Side-chain changes in a minibinder against an HxlR family regulator

The target is a bacterial DNA-binding transcriptional regulator of the HxlR family.

Target sequence: MALGKNYERQDCSFARALELLGERWTLLLVRDAFYGVRRYADFLAHLDIPRAVLAERLRTLTEAGVLVRQRYSDSPPRDEYLLTDRGRELWSVFYPLVQWGERHLSTAGPRRLFAHAPCDELLDQTGACRGCGRLAPPDEVEVRPGPGDQSDLRDDPVTEALRRPHRLLEPLL

Starting binder sequence: SKEEREKEIKEAAKVAEKLIEEYIKAKGGKITEDEEFSLDILISAAGDGVPKEEVRKLHEEFVEFFK

Predicted complex (target, then binder):
Amino acid sequence: MALGKNYERQDCSFARALELLGERWTLLLVRDAFYGVRRYADFLAHLDIPRAVLAERLRTLTEAGVLVRQRYSDSPPRDEYLLTDRGRELWSVFYPLVQWGERHLSTAGPRRLFAHAPCDELLDQTGACRGCGRLAPPDEVEVRPGPGDQSDLRDDPVTEALRRPHRLLEPLL
Amino acid sequence: SKEEREKEIKEAAKVAEKLIEEYIKAKGGKITEDEEFSLDILISAAGDGVPKEEVRKLHEEFVEFFK
Repeated sequence: MALGKNYERQDCSFARALELLGERWTLLLVRDAFYGVRRYADFLAHLDIPRAVLAERLRTLTEAGVLVRQRYSDSPPRDEYLLTDRGRELWSVFYPLVQWGERHLSTAGPRRLFAHAPCDELLDQTGACRGCGRLAPPDEVEVRPGPGDQSDLRDDPVTEALRRPHRLLEPLL
Repeated sequence: SKEEREKEIKEAAKVAEKLIEEYIKAKGGKITEDEEFSLDILISAAGDGVPKEEVRKLHEEFVEFFK
């Protein structure tokens, strides 16, 4: 709904970001894109999102330059949605938000652990490697099941694949 | 079998192409960028192996969404 998306009277860059990212499912879609989910059907199965809403979210993120749509097969025609450089910049915002949720809203421990793959050390709350101290770019991060993992609640292909360690931005499926 | 799966993908793709053609024709040959994006999803979902029955359901939801 246009009124629910519109902060035109807020002279604020955060308001502009929320107009893009603040709708239901949008940041979960971005999360799955970092995990390496790339196809419409896989997003649909994992997010429990209405079909047309998913299409609208993908369109909006593509128009904003967060995702790029790429044809990866012509026979049959098949498209993927990949994070752009602009989209990858959201990692440094997304990761601390996840950590805030783990600290304050989770009762069973972290659902996911994130490691700096070259060092094989976990990231701290800011996204810096606990081993080398550097902020880990997302293409050097590995997601792993955490002690609070409840992946047995779902059986979609994305959930299944994430039961194993996986490099962010690499194709998950 | 691989051959059976490929046949079903081609059938779903044909269903998607026909639904797209009929939708564009019903719109007088003009559709919005939002409609085009959704129709592209229809064909790529078929290519990913979504069965033809589910392709029809997906299209029905798109049509309802754009009313």

Every structure and outcome here is a computational prediction, and none has been confirmed by experiment.

We begin with D40Q, in the binder's second helix, and this variant is expected to be a stronger binder than the start. The aspartate forms a salt bridge with target R69, while the glutamine lies against the same arginine with no charge to pair. That salt bridge seems dispensable, though the contacts don't explain the gain. This variant becomes our incumbent, the design we build on and compare against.

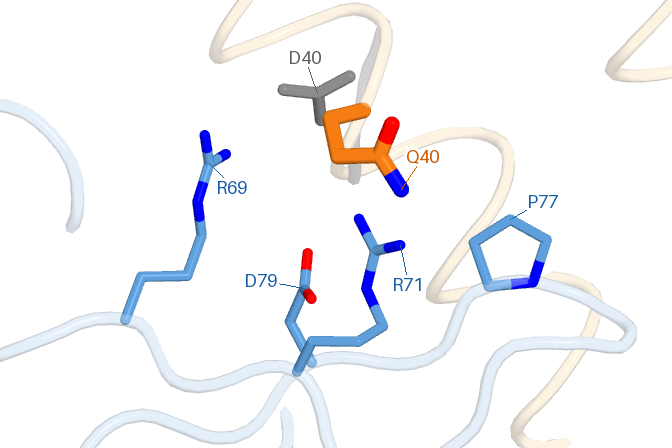
D40Q with the old side chain in gray, the new one in orange, and target R69, R71, P77 and D79 in blue. These views use one predicted model apiece and draw its polar contacts as dashes; the text follows the consensus of the predictions, so the two can differ.

One turn along the helix, I43V is expected to make little difference. Valine is a carbon shorter than isoleucine but still reaches target P77, so either seems adequate beside that proline ring. The incumbent keeps I43.

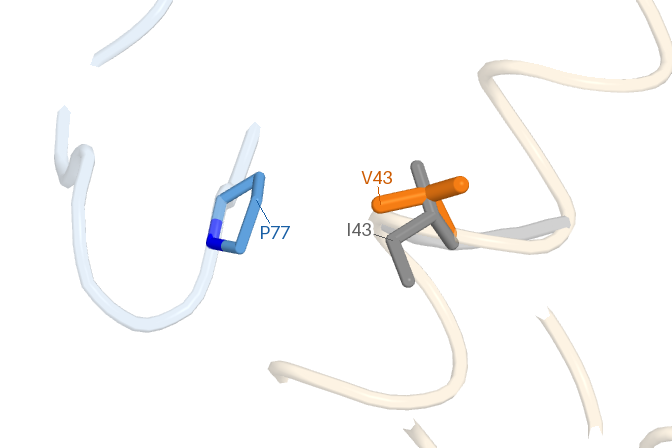
I43V beside target P77.

Near the start of the same helix, D34A is expected to help. The aspartate makes a salt bridge with target R59, but it also sits near the negative charge of target E63. Alanine still touches R59, and shedding the repulsion at this position may be worth more than the lost bridge, although binder E33 now comes near E63. We carry D34A forward with D40Q.

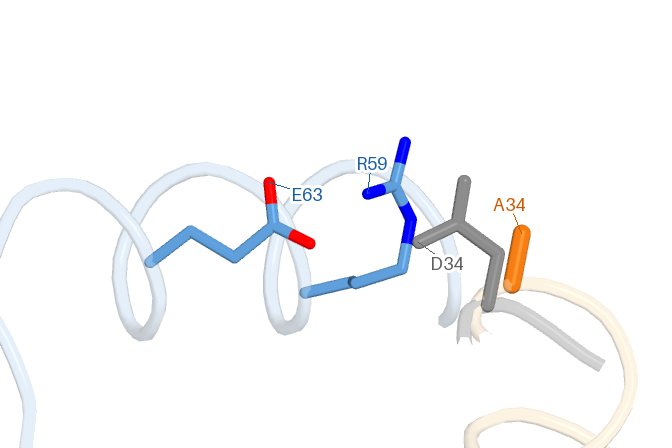
D34A with target R59 and E63.

Now take I41T, in the middle of helix 2, which is expected to hurt badly. Isoleucine rests against target Y40 and A55. Threonine keeps Y40 and adds a hydrogen bond to target R69, but lets go of A55. The polar contact is apparently a poor trade for nonpolar surface, and I41 stays.

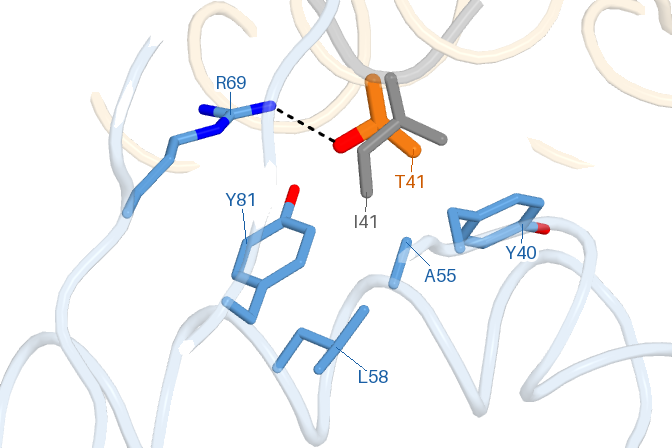
I41T among target Y40, A55, L58, R69 and Y81.

Over in the binder's third helix, L58Q is expected to give a weaker binder. Both leucine and glutamine lie against target Y40 and R51. With the partners unchanged, the likely cause is chemistry: an amide is a poorer match for a tyrosine ring and the hydrocarbon stem of an arginine. We keep the leucine.

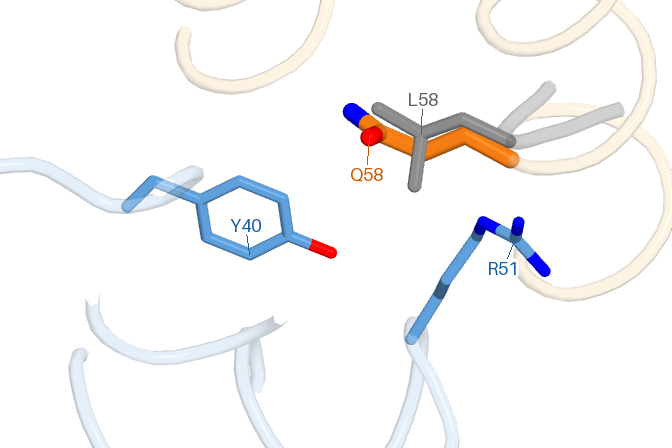
Binder L58Q next to target Y40 and R51.

At the far end of helix 2, D48Q is expected to hurt. The aspartate hydrogen-bonds to target Y72. Glutamine preserves that bond, adds one to the backbone of target D79, and leans on target R39 and R78. Notice that a longer list of contacts need not mean a better design. With arginines nearby, the negative charge may matter more, and the incumbent retains it.

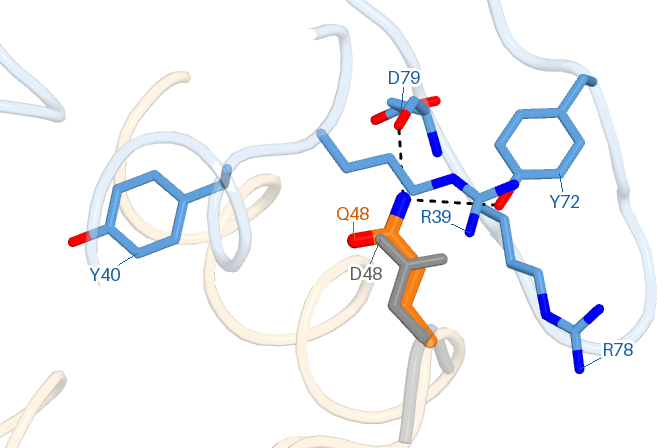
D48Q with target R39, Y40, Y72, R78 and D79.

With L58K, we expect a much weaker binder. Where the binder's leucine meets target Y40 and R51, the lysine variant yields no reliable placement on the target, so we have no new contacts to read. A positive charge in a nonpolar contact beside an arginine is a plausible culprit. The change is dropped.

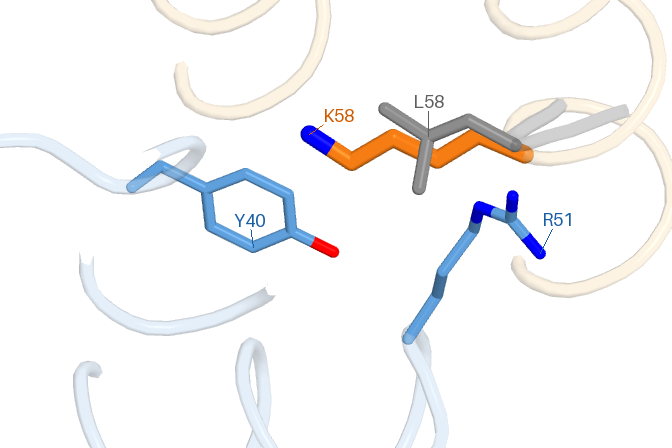
The site of binder L58K, with target Y40 and R51.

What about F37W, in helix 2? It is expected to hurt a great deal. Phenylalanine nestles among target L58, R59, T62, R69 and Y81, and tryptophan touches the very same residues, so the contacts alone don't account for the loss. Perhaps the larger double ring fits that space awkwardly. F37 remains.

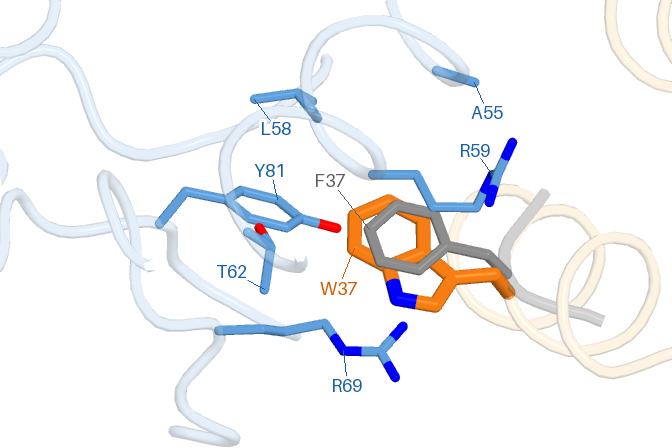
F37W among target A55, L58, R59, T62, R69 and Y81.

The variant E61Y, in helix 3, is expected to be a far weaker binder. Glutamate lies along target R51, pairs with its charge and hydrogen-bonds to its backbone. With tyrosine, the predicted complex is too uncertain to interpret. We can only suspect that a bulky ring has no room here, and we set it aside.

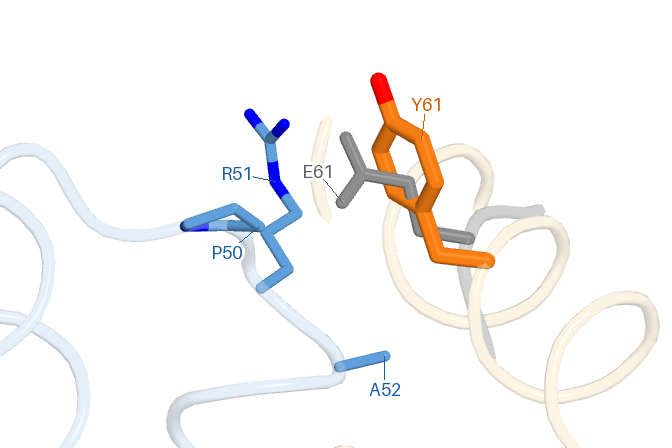
The site of E61Y, with target P50, R51 and A52.

Back in helix 2, G47D is expected to hurt severely. The glycine hydrogen-bonds to target R78 through its backbone. An aspartate near an arginine may sound attractive, yet no trustworthy bound arrangement emerges. The helix may approach the target too closely to admit a side chain, and the glycine stays.

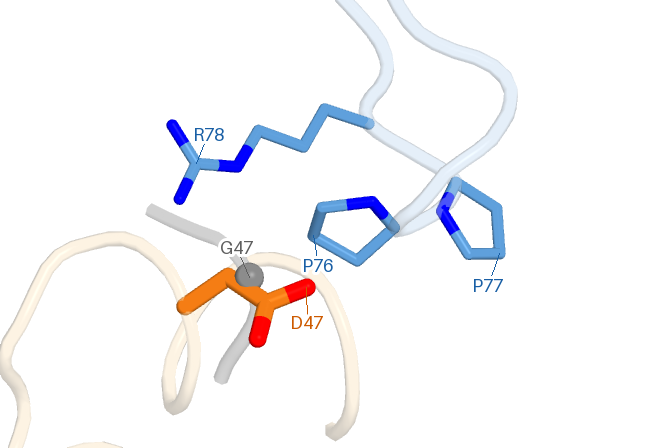
The site of G47D, with target P76, P77 and R78.

Next comes L58F in the binder, and the expectation is weaker binding. Phenylalanine meets target Y40 and R51 just as leucine does. Being hydrophobic is apparently not enough, and the size or flatness of the ring may be the trouble. The incumbent is unchanged.

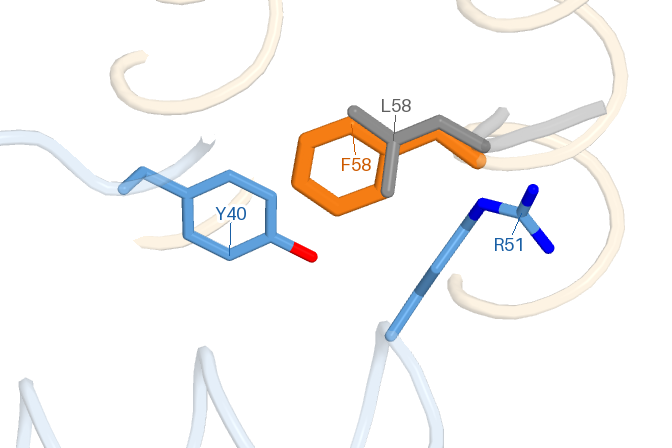
Binder L58F against target Y40 and R51.

E61S is expected to make a stronger binder. Serine stays in touch with target R51 while giving up the glutamate's salt bridge and its hydrogen bond to that residue's backbone. Those losses don't explain an improvement, but alongside the tyrosine result, this suggests that a small side chain sits more comfortably here. E61S joins D34A and D40Q in the incumbent.

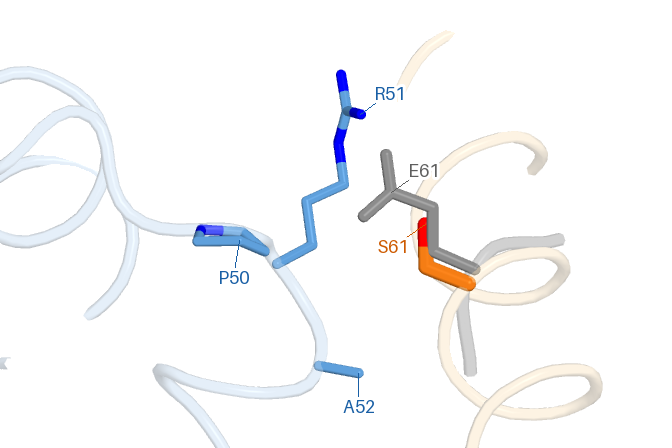
E61S near target P50, R51 and A52.

On that background, F37I is expected to leave binding about where it is. Isoleucine keeps target R59 and T62, loses target L58, R69 and Y81, and picks up target E63. The binder also shifts: its I41 now reaches target L58 and R59, while its D48 loses the hydrogen bond to target Y72. The rearrangement may compensate for the missing ring, but with no clear gain we keep phenylalanine.

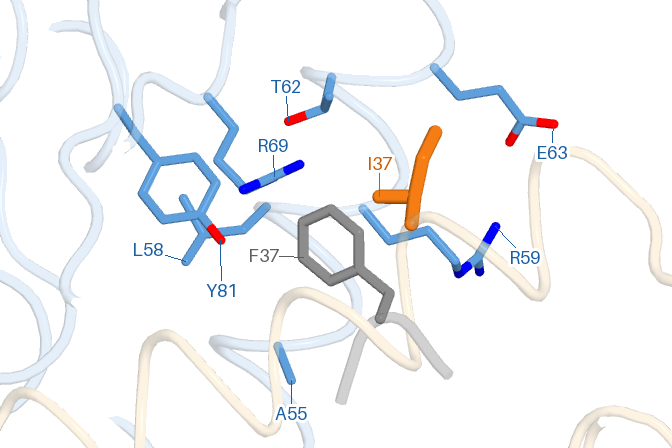
F37I among target A55, L58, R59, T62, E63, R69 and Y81.

A34L is expected to hurt. Alanine touches only target R59, whereas leucine extends to target E56 as well. A larger greasy group probably gains little between these charged residues and may hinder their access to water. Alanine holds its place.

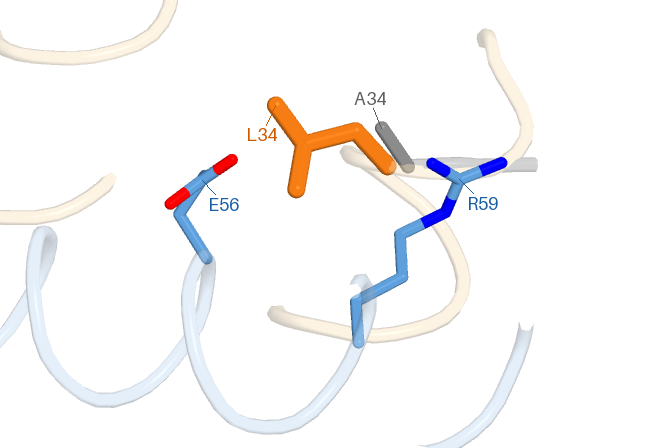
A34L with target E56 and R59.

When the binder takes L58E, it is expected to be much weaker. Glutamate still lies against target Y40 and R51, but forms no salt bridge with the arginine. Since both charge signs fare badly here, the cost of partly burying a charge is a reasonable explanation. We discard this variant.

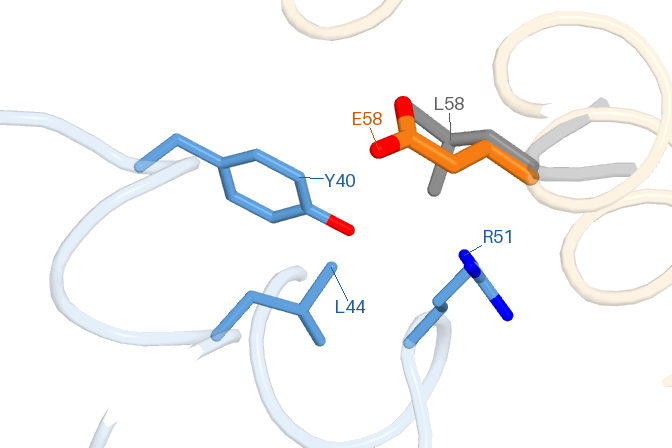
Binder L58E with target Y40, L44 and R51.

Consider G47V, a change expected to hurt greatly. In the incumbent, glycine only grazes target P76, P77 and R78. Valine presses against P76 and R78, with a backbone hydrogen bond to the latter, but binder S44 no longer nestles against target R78 and D79, and binder I9 leaves P76. The side chain may act as a wedge between the helix and this target loop, so glycine is retained.

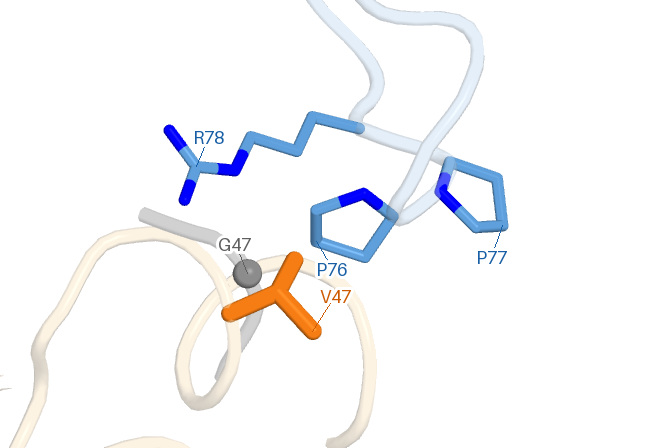
G47V beside target P76, P77 and R78.

The binder change L58I is expected to help. Isoleucine has the same target partners as leucine, Y40 and R51. Elsewhere, binder S44 regains a hydrogen bond to the backbone of target D79, binder E33 moves away from target E63, and binder K57 meets R51 despite their like charges. Branching closer to the backbone may seat the helices better while preserving size and nonpolar character. This variant becomes the incumbent.

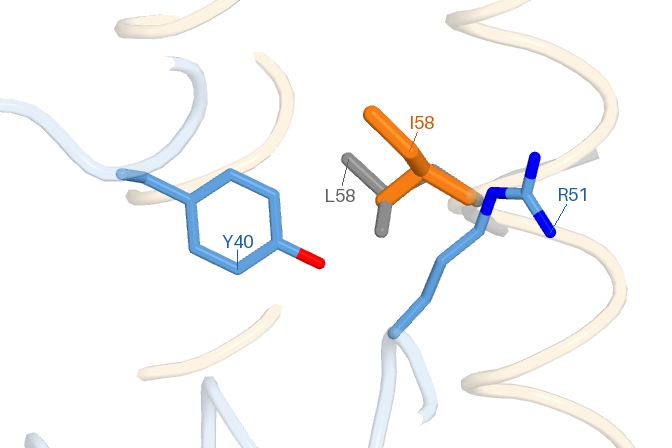
Binder L58I next to target Y40 and R51.

From I41F we expect a far weaker binder. Isoleucine fits against target Y40 and A55, whereas the phenylalanine variant cannot be placed on the target with any certainty. Crowding in the middle of the interface is a likely cause, though we have no contacts to confirm it. The change is not kept.

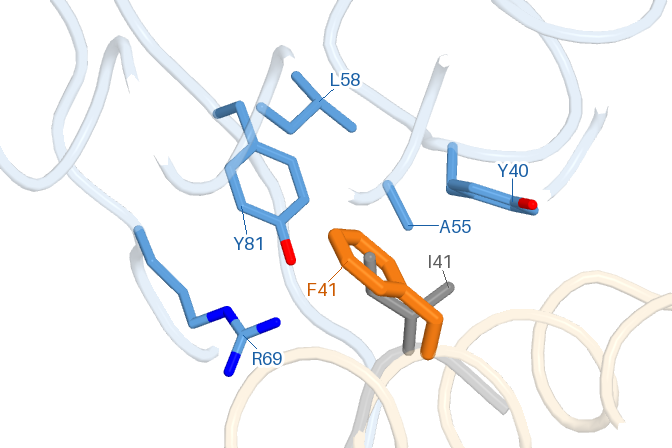
The site of I41F, with target Y40, A55, L58, R69 and Y81.

I41V is expected neither to help nor to hurt appreciably. Valine maintains the contacts with target Y40 and A55. It is nearly the same shape as threonine, which suggests that threonine's problem is its polar hydroxyl more than its size. The incumbent stays as it is.

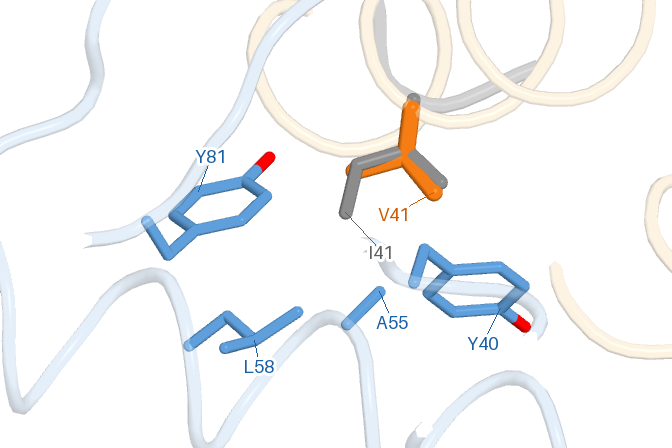
I41V among target Y40, A55, L58 and Y81.

The best design of the series therefore carries D34A, D40Q, L58I and E61S. It is expected to be a much stronger binder than the start, and its interface is predicted with confidence.

Final binder sequence: SKEEREKEIKEAAKVAEKLIEEYIKAKGGKITEAEEFSLQILISAAGDGVPKEEVRKIHESFVEFFK

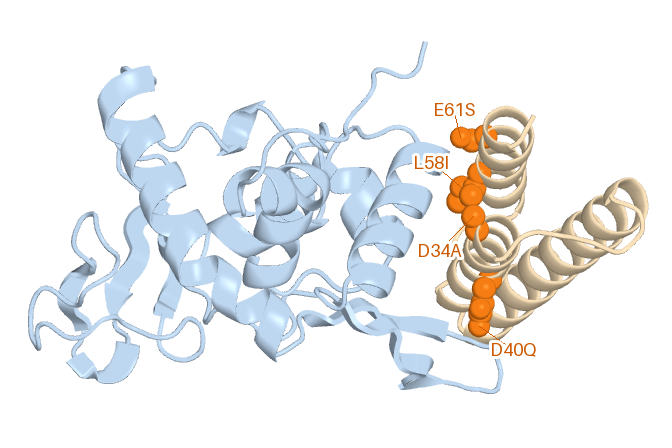
The final complex, with the target in pale blue, the binder in pale orange and the side chains that differ from the start as orange spheres.

So what does this target want? The predictions favor a nonpolar center with carefully sized side chains. Binder F37 sits among target L58, R59, T62, R69 and Y81, where isoleucine is tolerated with a shift. Binder position 41 takes isoleucine or valine against target Y40 and A55, and binder position 58 does best with isoleucine against target Y40 and R51. Binder F62 and F65 cover the area around target A52, though no variant tests them.

Around that center, the predictions favor small residues in the binder: alanine at 34, glycine at 47 facing the target loop, and serine at 61, which in the final model hydrogen-bonds to the backbone of target A52. Isoleucine or valine serves at 43. Charge has to be judged site by site. Neutral binder Q40, ending with a hydrogen bond to target R69, is preferred to aspartate, while binder D48, ending with bonds to target Y72 and R78, is preferred to glutamine.

What the predictions disfavor in the binder is polarity at 41, polarity and especially charge at 58, tryptophan at 37, aromatic rings at 41, 58 or 61, leucine at 34, and a side chain such as aspartate or valine at 47.